Target, an Hsp20/alpha crystallin family protein from Myxococcota: MRDPKNPFADRVERGAPRGSGSAALDVLVTPDQYLIEVDLPGVMIEDVELTIEDGELTIRAVRKRADQNAPRKDYAFLERKFGEVTRTIALPGVFGAVLAKTLANGVLTIAVGRQGTHEQLS

Starting design, an 86-residue minibinder: SSSEEEEVEEKRVIIEIRGHPLEFERVRIREGRRSRYEYRLGGMVTEVDAPSEEEAERILRFILERIYEAVEEEMREERRRRRRSQ

Computed backbone of the complex, before any changes:
């Protein structure tokens, strides 16, 4: 069943293969903005890049391993994902640029303007 | 060298969020016609693109108030679940 509070549910699918570093996200729609919430544990805001092109928002982030240099053979399990995490979503309707991003408690929240309230970011 | 000039201004600011005065460390980075603001409070970091500090604070209040509303609703539902299980 579609979630009526999330009009993008049918378009936001698991697009990446298992273990690819794709991130779960939700999109909240308000009169003036889209708010996108993305699970990015262990990511610093300086390592997040956001772009909007052709009606799509691309979220690129890098999750860095802490500098613990044990050899791979010494791990009994090695399942944590590090490196680049990328997610691209389509934002239907009229929208502008990224206005703000907040990173707290492993969640990135992005504000994207609607209704022509925007400045182009290249 | 200085082919790209950035002006950086750091200061502490008090901004009221949901009726609470909170003290942020604010960094403004100006690069040509663009301004970028960073607001830090504890482990929370917000970057805002805005043409002025007034607009940056308006956007900051908006995004943080929405985040706080979500947290409060989750807390109310948690209390309801606990009461039902007791």
């Amino acid at each position: 069943m579609r979630d009526p509070k999330n009009p993008f549910a049918d378009r936001v699918e698991r697009g990446a293969p298992r273990g690819s570093g794709s991130a779960a996200l939700d999109v909240l729609v308000t009169p003036d903005q889209y708010l996108i919430e993305v699970d990015l544990p262990g990511v610093m805001i300086e390592d997040v890049e956001l772009t909007i092109e052709d009606g799509e928002l691309t979220i690129r982030a890098v999750r860095k391993r802490a500098d613990q240099n044990a050899p791979r053979k010494d791990y009994a399990f090695l399942e944590r994902k590090f490196g680049e995490v990328t997610r691209t979503i389509a934002l239907p309707g009229v929208f502008g640029a990224v206005l703000a991003k907040t990173l707290a408690n492993g969640v990135l929240t992005i504000a994207v303007g609607r209704q022509g309230t925007h400045e182009q970011l290249s | 060298s200085s082919s790209e000039e950035e002006e950086v201004e750091e200061k502490r600011v008090i901004i009221e969020i949901r009726g609470h005065p909170l003290e942020f460390e604010r960094v403004r980075i100006r690069e040509g016609r663009r301004s970028r603001y960073e607001y830090r409070l504890g482990g929370m970091v917000t970057e805002v693109d805005a043409p002025s500090e007034e607009e940056a604070e308006r956007i900051l209040r908006f995004i943080l108030e929405r985040i706080y509303e979500a947290v409060e609703e989750e807390m109310r539902e948690e209390r309801r679940r606990r009461r039902r299980s007791q």

The site is mostly β-strand. The binder's fourth strand pairs with the target's Leu99 to Leu103, while its helix lies across the neighbouring sheet, over the target's Gln33, Leu35 and Thr109. All structures and binding effects here come from computation, not measurement. Each trial is compared with the parent, the best design up to that point.

Trial 1 is I67N, at a helix position where isoleucine rests against the target's Thr102 and Thr109. The substitution is predicted to be highly beneficial and is carried forward. Asn67 hydrogen-bonds to the target's Thr109, and the binder's Ile63 gains contact with the target's Lys101 and Thr102, although a salt bridge and a strand-pairing bond are among the losses elsewhere. An amide probably suits the threonine hydroxyl better than a hydrocarbon does.

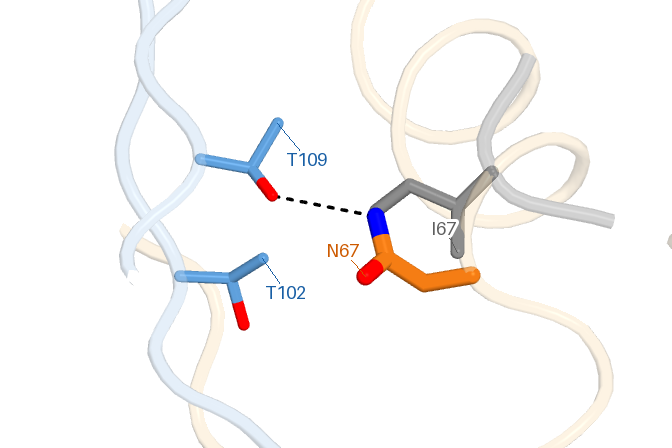
I67N beside the target's Thr102 and Thr109, with the old side chain gray, the new one orange and target residues blue. These views use one predicted model apiece and draw its polar contacts as dashes; the text counts only contacts that most of the models share.

Trial 2 is V45I+I59K. The binder's Val45 makes a backbone hydrogen bond to the target's Thr102, and its Ile59 leans on the target's Leu99. The target is expected to find this variant a looser partner. The new isoleucine meets the target's Ile45 and pairs with its Leu103, but the binder loses Asp49's backbone bond, Phe62's contact with the target's Leu35 and Arg66's salt bridge. Lysine's charge may sit poorly beside leucine, though neither substitution is tested alone.

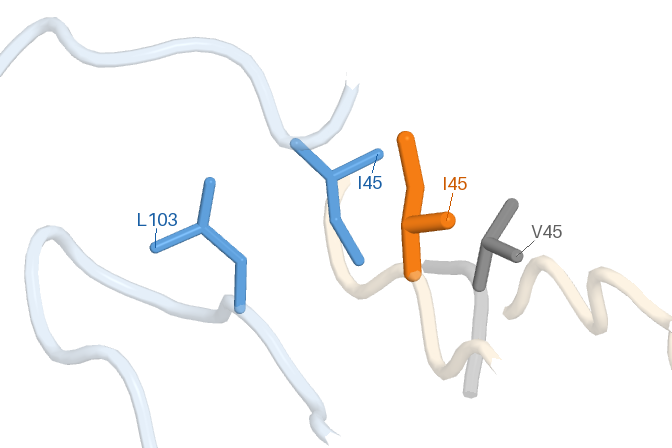
V45I with the target's Ile45 and Leu103.

Trial 3 is I63P+R66Y, both in the helix. Ile63 nestles among the target's Ala100, Lys101, Thr102 and Thr109, while Arg66 lies on the target's Leu35 and forms a salt bridge with its Glu37. The pair is predicted to weaken binding greatly. Tyr66 reaches the target's Leu28, Thr30 and Leu35, but Pro63 only grazes the sheet, and both the salt bridge and Asn67's hydrogen bond disappear. Proline, lacking a backbone NH, plausibly distorts the helix.

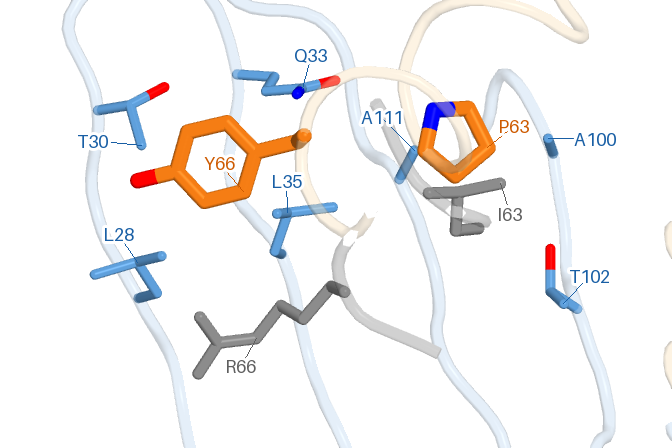
I63P+R66Y with the target's Leu28, Leu35, Ala100 and Thr102.

Trial 4, I63M, replaces the same isoleucine over the target's Ala100 to Thr102 and Thr109. In the model, it makes the design bind worse. Met63 keeps those contacts and adds the target's Ala111, yet Asn67 no longer bonds to the target's Thr109. That polar contact may be worth more than the added packing.

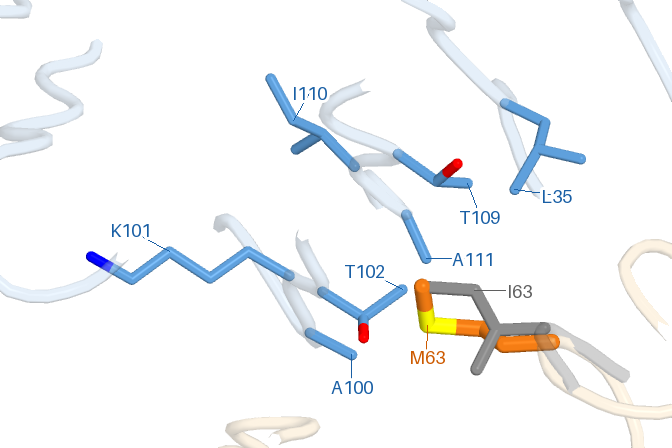
I63M among the target's Ala100, Lys101, Thr102, Thr109 and Ala111.

Trial 5 is E47N. The binder's Glu47 holds the target's Lys101 through backbone pairing, side-chain packing and a salt bridge. Carrying E47N, the design is predicted to be a far weaker binder than the parent. No reliable pose emerges, so new contacts cannot be read. Asparagine is shorter, uncharged and less at home in a strand, any of which could matter.

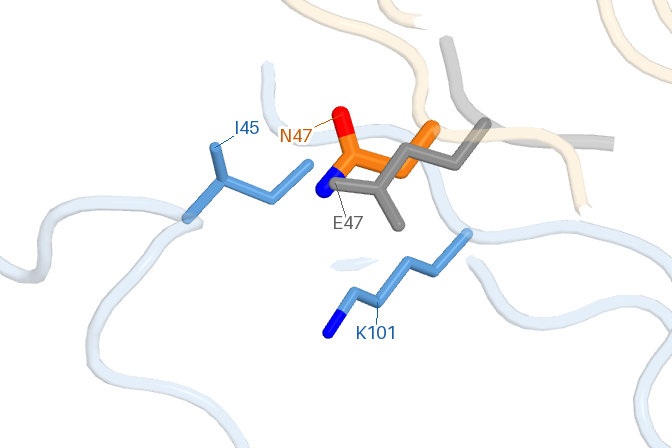
E47N with the target's Ile45 and Lys101.

Trial 6 is R66Y+A70L+E73Q. Arg66 engages the target's Leu35 and Glu37; farther along the helix, Ala70 skims the target's Ala104 and Asn105, and Glu73 skims that same asparagine. For binding, the combination is computed to be harmful. Tyr66 covers the target's Leu28 and Leu35, Leu70 meets its Ala104, and Gln73 hydrogen-bonds to its Asn105. These gains may not repay the lost salt bridge, but the cost cannot be assigned to one substitution.

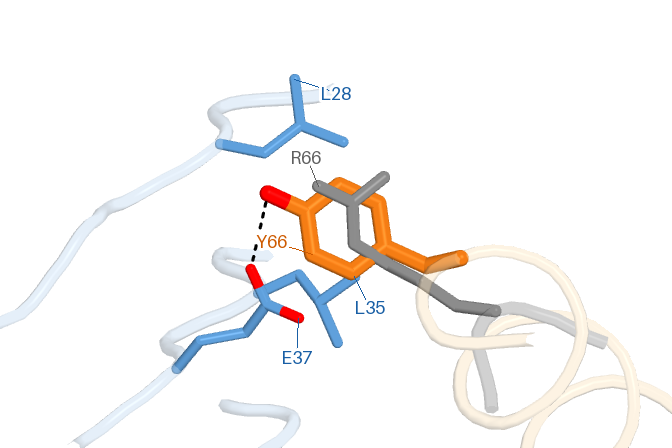
R66Y with the target's Leu28, Leu35 and Glu37.

Trial 7 is V48L+D49T, at the end of the pairing strand. Val48 brushes the target's Leu99 and Ala100, and Asp49 bonds to that leucine backbone to backbone. The modelled variant is a looser partner for the target. Leu48 presses on the target's Ala100, but Thr49 lacks the backbone bond, suggesting that this end of the strand shifts out of position.

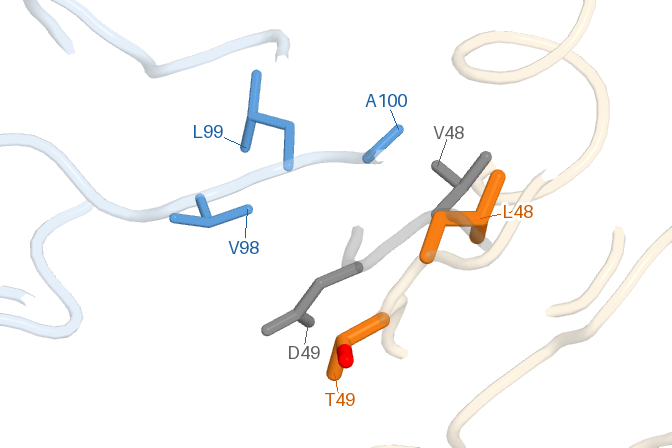
V48L+D49T with the target's Val98, Leu99 and Ala100.

Trial 8 is S2P+R34V, at two binder loop positions with no lasting hold on the target. The pair is predicted to strengthen binding, and both substitutions enter the parent. Neither new residue engages the target, so contacts do not explain the gain. An effect on the binder's own fold is possible.

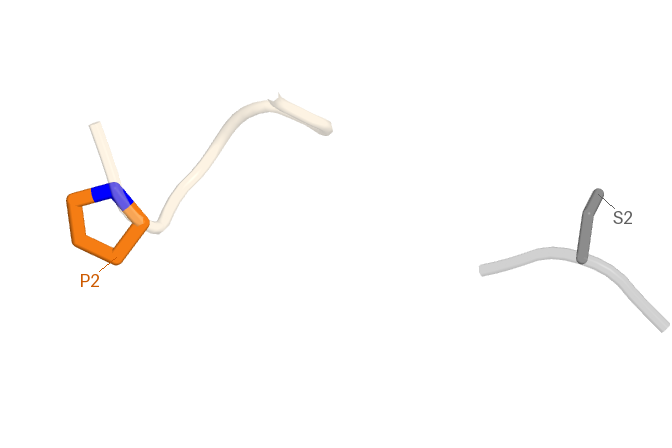
S2P, with the old binder laid onto the new pose and no target residue close enough to draw.

Trial 9 is I17F+F24M+I63M. Ile17 and Phe24 lie off the interface in the binder's first two strands, while Ile63 sits over the target's Ala100 to Thr102 and Thr109. The set is computed to make the design bind better, and all three are kept. Met63 contacts the target's Ala100, Lys101 and Thr109, and this time Asn67's hydrogen bond survives. The binder's Val45 regains the target's Ile45 and Leu103, and its Met44 the target's Thr102. Since I63M alone fared worse in an earlier parent, the surrounding substitutions may help accommodate methionine.

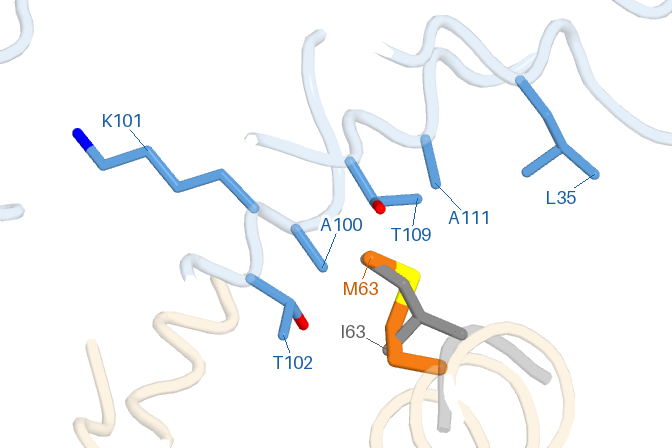
I63M with the target's Ala100, Lys101, Thr102 and Thr109.

Trial 10, P51R, changes a binder loop residue that stays clear of the target. Carrying it, the design is predicted to bind much like the parent, which stands. Arg51 hydrogen-bonds to Ser122 at the target's C-terminus, where a probably mobile partner offers little.

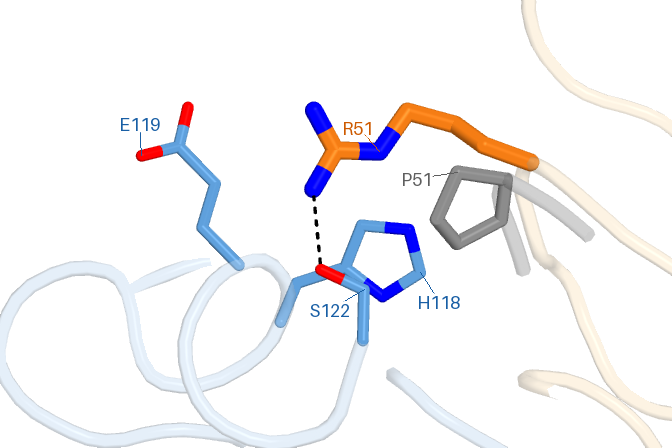
P51R near the target's His118, Glu119 and Ser122.

Trial 11 is E16P+R26M+E72M, at two strand positions and one helix position, all off the interface. The set is predicted to be inconsequential for binding and is not kept. The new residues also stay out of contact, which likely explains the tolerance.

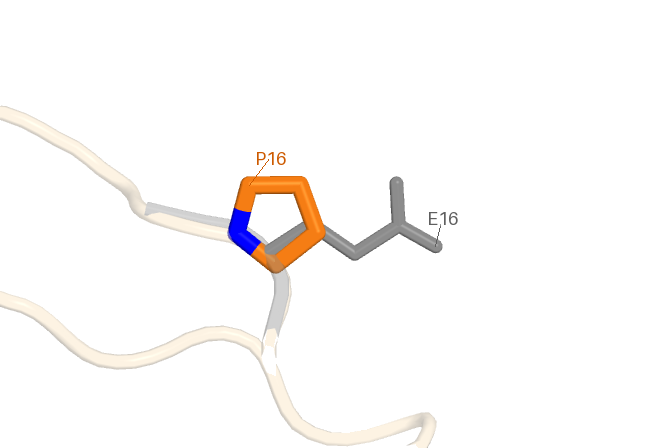
E16P, with no target residue near enough to show.

Trial 12 is T46I+I59F+N67G. The binder's Thr46 rests on and hydrogen-bonds to the target's Thr102, Ile59 grazes the target's Leu99 and Ala100, and Asn67 bonds to the target's Thr109. The target is expected to find this a far looser partner. The model cannot place it with confidence. Removing two hydrogen-bonding side chains and putting glycine in the helix are plausible causes, though their shares are unknown.

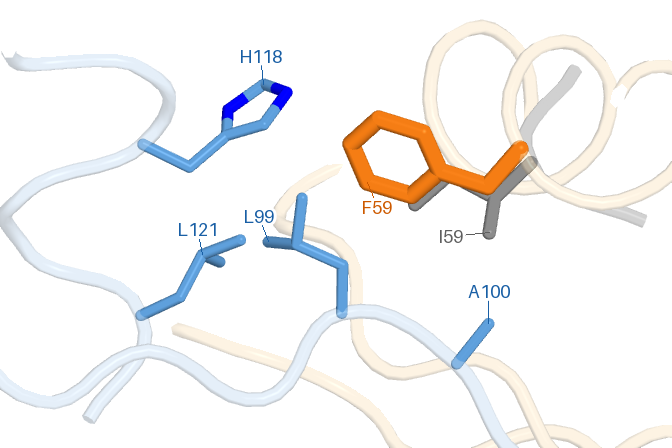
I59F with the target's Leu99, Ala100, His118 and Leu121.

Trial 13 is E78A, late in the helix, where the glutamate has no persistent target contact. It is predicted to leave binding about unchanged and is not adopted. Ala78 makes no contact either, so this charge appears dispensable.

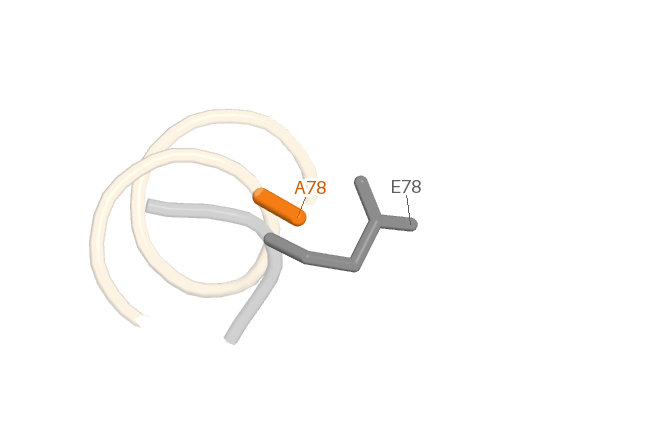
E78A, with no target residue within drawing range.

Trial 14 is V48F+F62V+N67A. Val48 lightly touches the target's Leu99 and Ala100, Phe62 lies against its Gln33 and Leu35, and Asn67 bonds to its Thr109. In the model, these make the design bind far worse. Phe48 meets the target's Ala100, but Val62 falls out of contact, Ala67 cannot make the side-chain hydrogen bond, and Asp49's backbone bond goes. Weakening helix and strand contacts together probably accounts for the size of the drop.

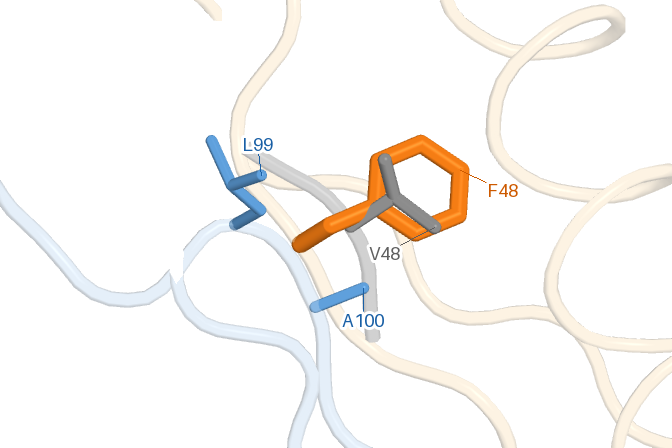
V48F with the target's Leu99 and Ala100.

Trial 15, A70L, enlarges the alanine that skims the target's Ala104 and Asn105. With it, the design is predicted to be a weaker binder than the parent. Leu70 contacts both residues more fully, but Asn67 loses its bond to the target's Thr109. Extra bulk here may disturb how the helix sits, although that bond survived alongside Leu70 in trial 6.

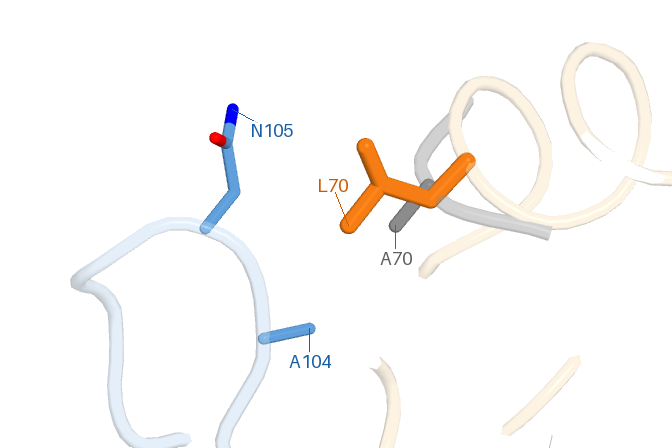
A70L with the target's Ala104 and Asn105.

Trial 16 is R26M+E38T. The binder's Arg26 is off the interface, and its Glu38 just reaches the target's Ile45. The computed effect on binding is negligible, and the parent stands. Neither new residue holds the target, suggesting that the glancing contact contributes little.

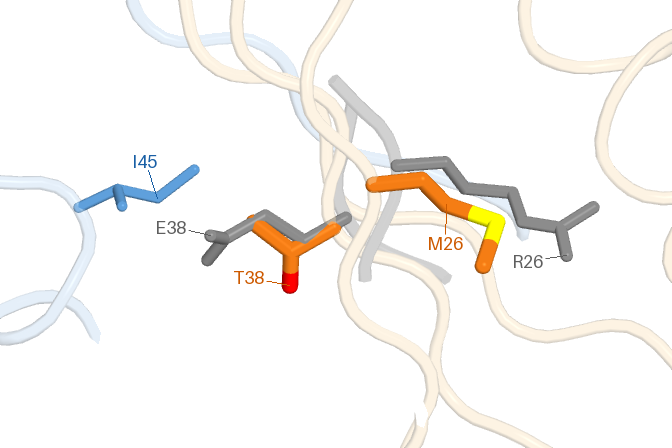
E38T+R26M with the target's Ile45.

Trial 17 is E57R+R79L, at helix positions that do not engage the target. The variant is predicted to be an essentially unchanged partner and is set aside. Both replacements remain out of contact, so even a charge reversal seems tolerated here.

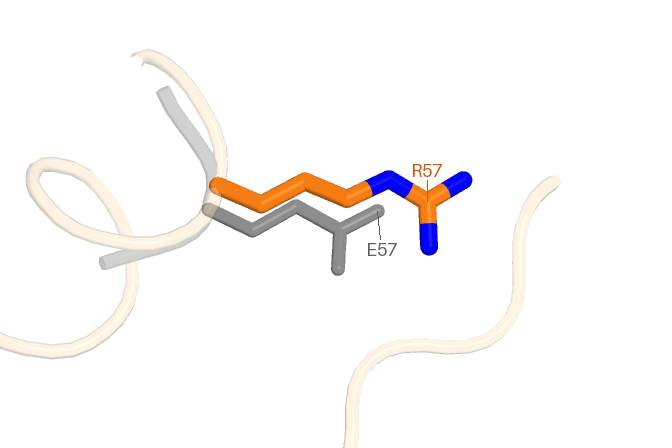
E57R, with no target residue close enough to appear.

Trial 18 is V48Y+D49W. Val48 brushes the target's Leu99 and Ala100, and Asp49 pairs with that leucine's backbone. The substitutions are predicted to weaken binding greatly. Tyr48 leans on the target's Ala100, but Trp49 loses the backbone bond. Every trial that enlarges position 48 loses this bond, so crowding is a likely cause, though that change is never made alone.

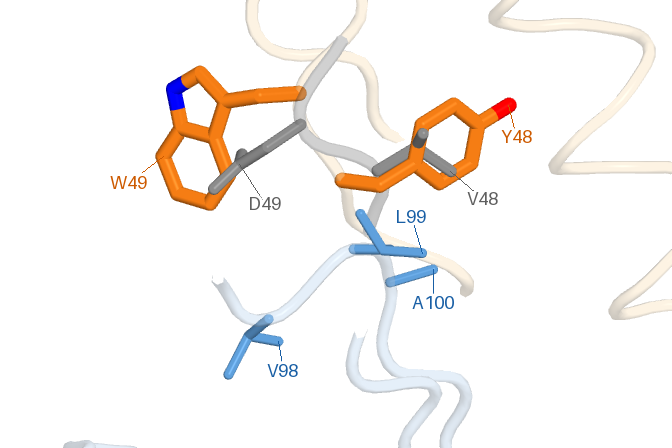
V48Y+D49W with the target's Val98, Leu99 and Ala100.

The best design comes from trial 9 and carries S2P+I17F+F24M+R34V+I63M+I67N. It has a confidently modelled interface and is predicted to bind far better than the start.

Final design: SPSEEEEVEEKRVIIEFRGHPLEMERVRIREGRVSRYEYRLGGMVTEVDAPSEEEAERILRFMLERNYEAVEEEMREERRRRRRSQ

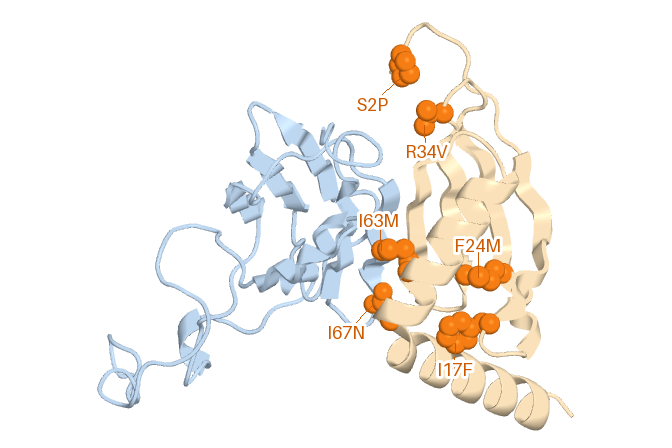
The final complex, with the target pale blue, the binder pale orange and side chains that differ from the start as orange spheres.

The predictions favor a binder whose strand pairs through positions 45, 47 and 49 with the target's Leu103, Lys101 and Leu99. Along that strand, the best design offers glutamate at 47 for the target's Lys101, a hydroxyl at 46 for its Thr102, and hydrophobic Met44 and Val45 for its Ala104 and Ile45, with a compact valine at 48.

On the helix, the clearest preference is asparagine at 67, bonded to the target's Thr109. The favored arrangement also has an aromatic at 62 over the target's Gln33 and Leu35, arginine at 66 for its Glu37, and a small residue at 70. Position 63 takes a hydrophobic side chain, isoleucine or methionine depending on the rest of the binder.

The predictions argue against asparagine at 47 and leucine at 70. On evidence from combined substitutions only, they also disfavor bulk at 48 and 49, proline at 63, tyrosine at 66, and glycine or alanine at 67. Added packing repeatedly fails to pay when a hydrogen bond or salt bridge is lost with it.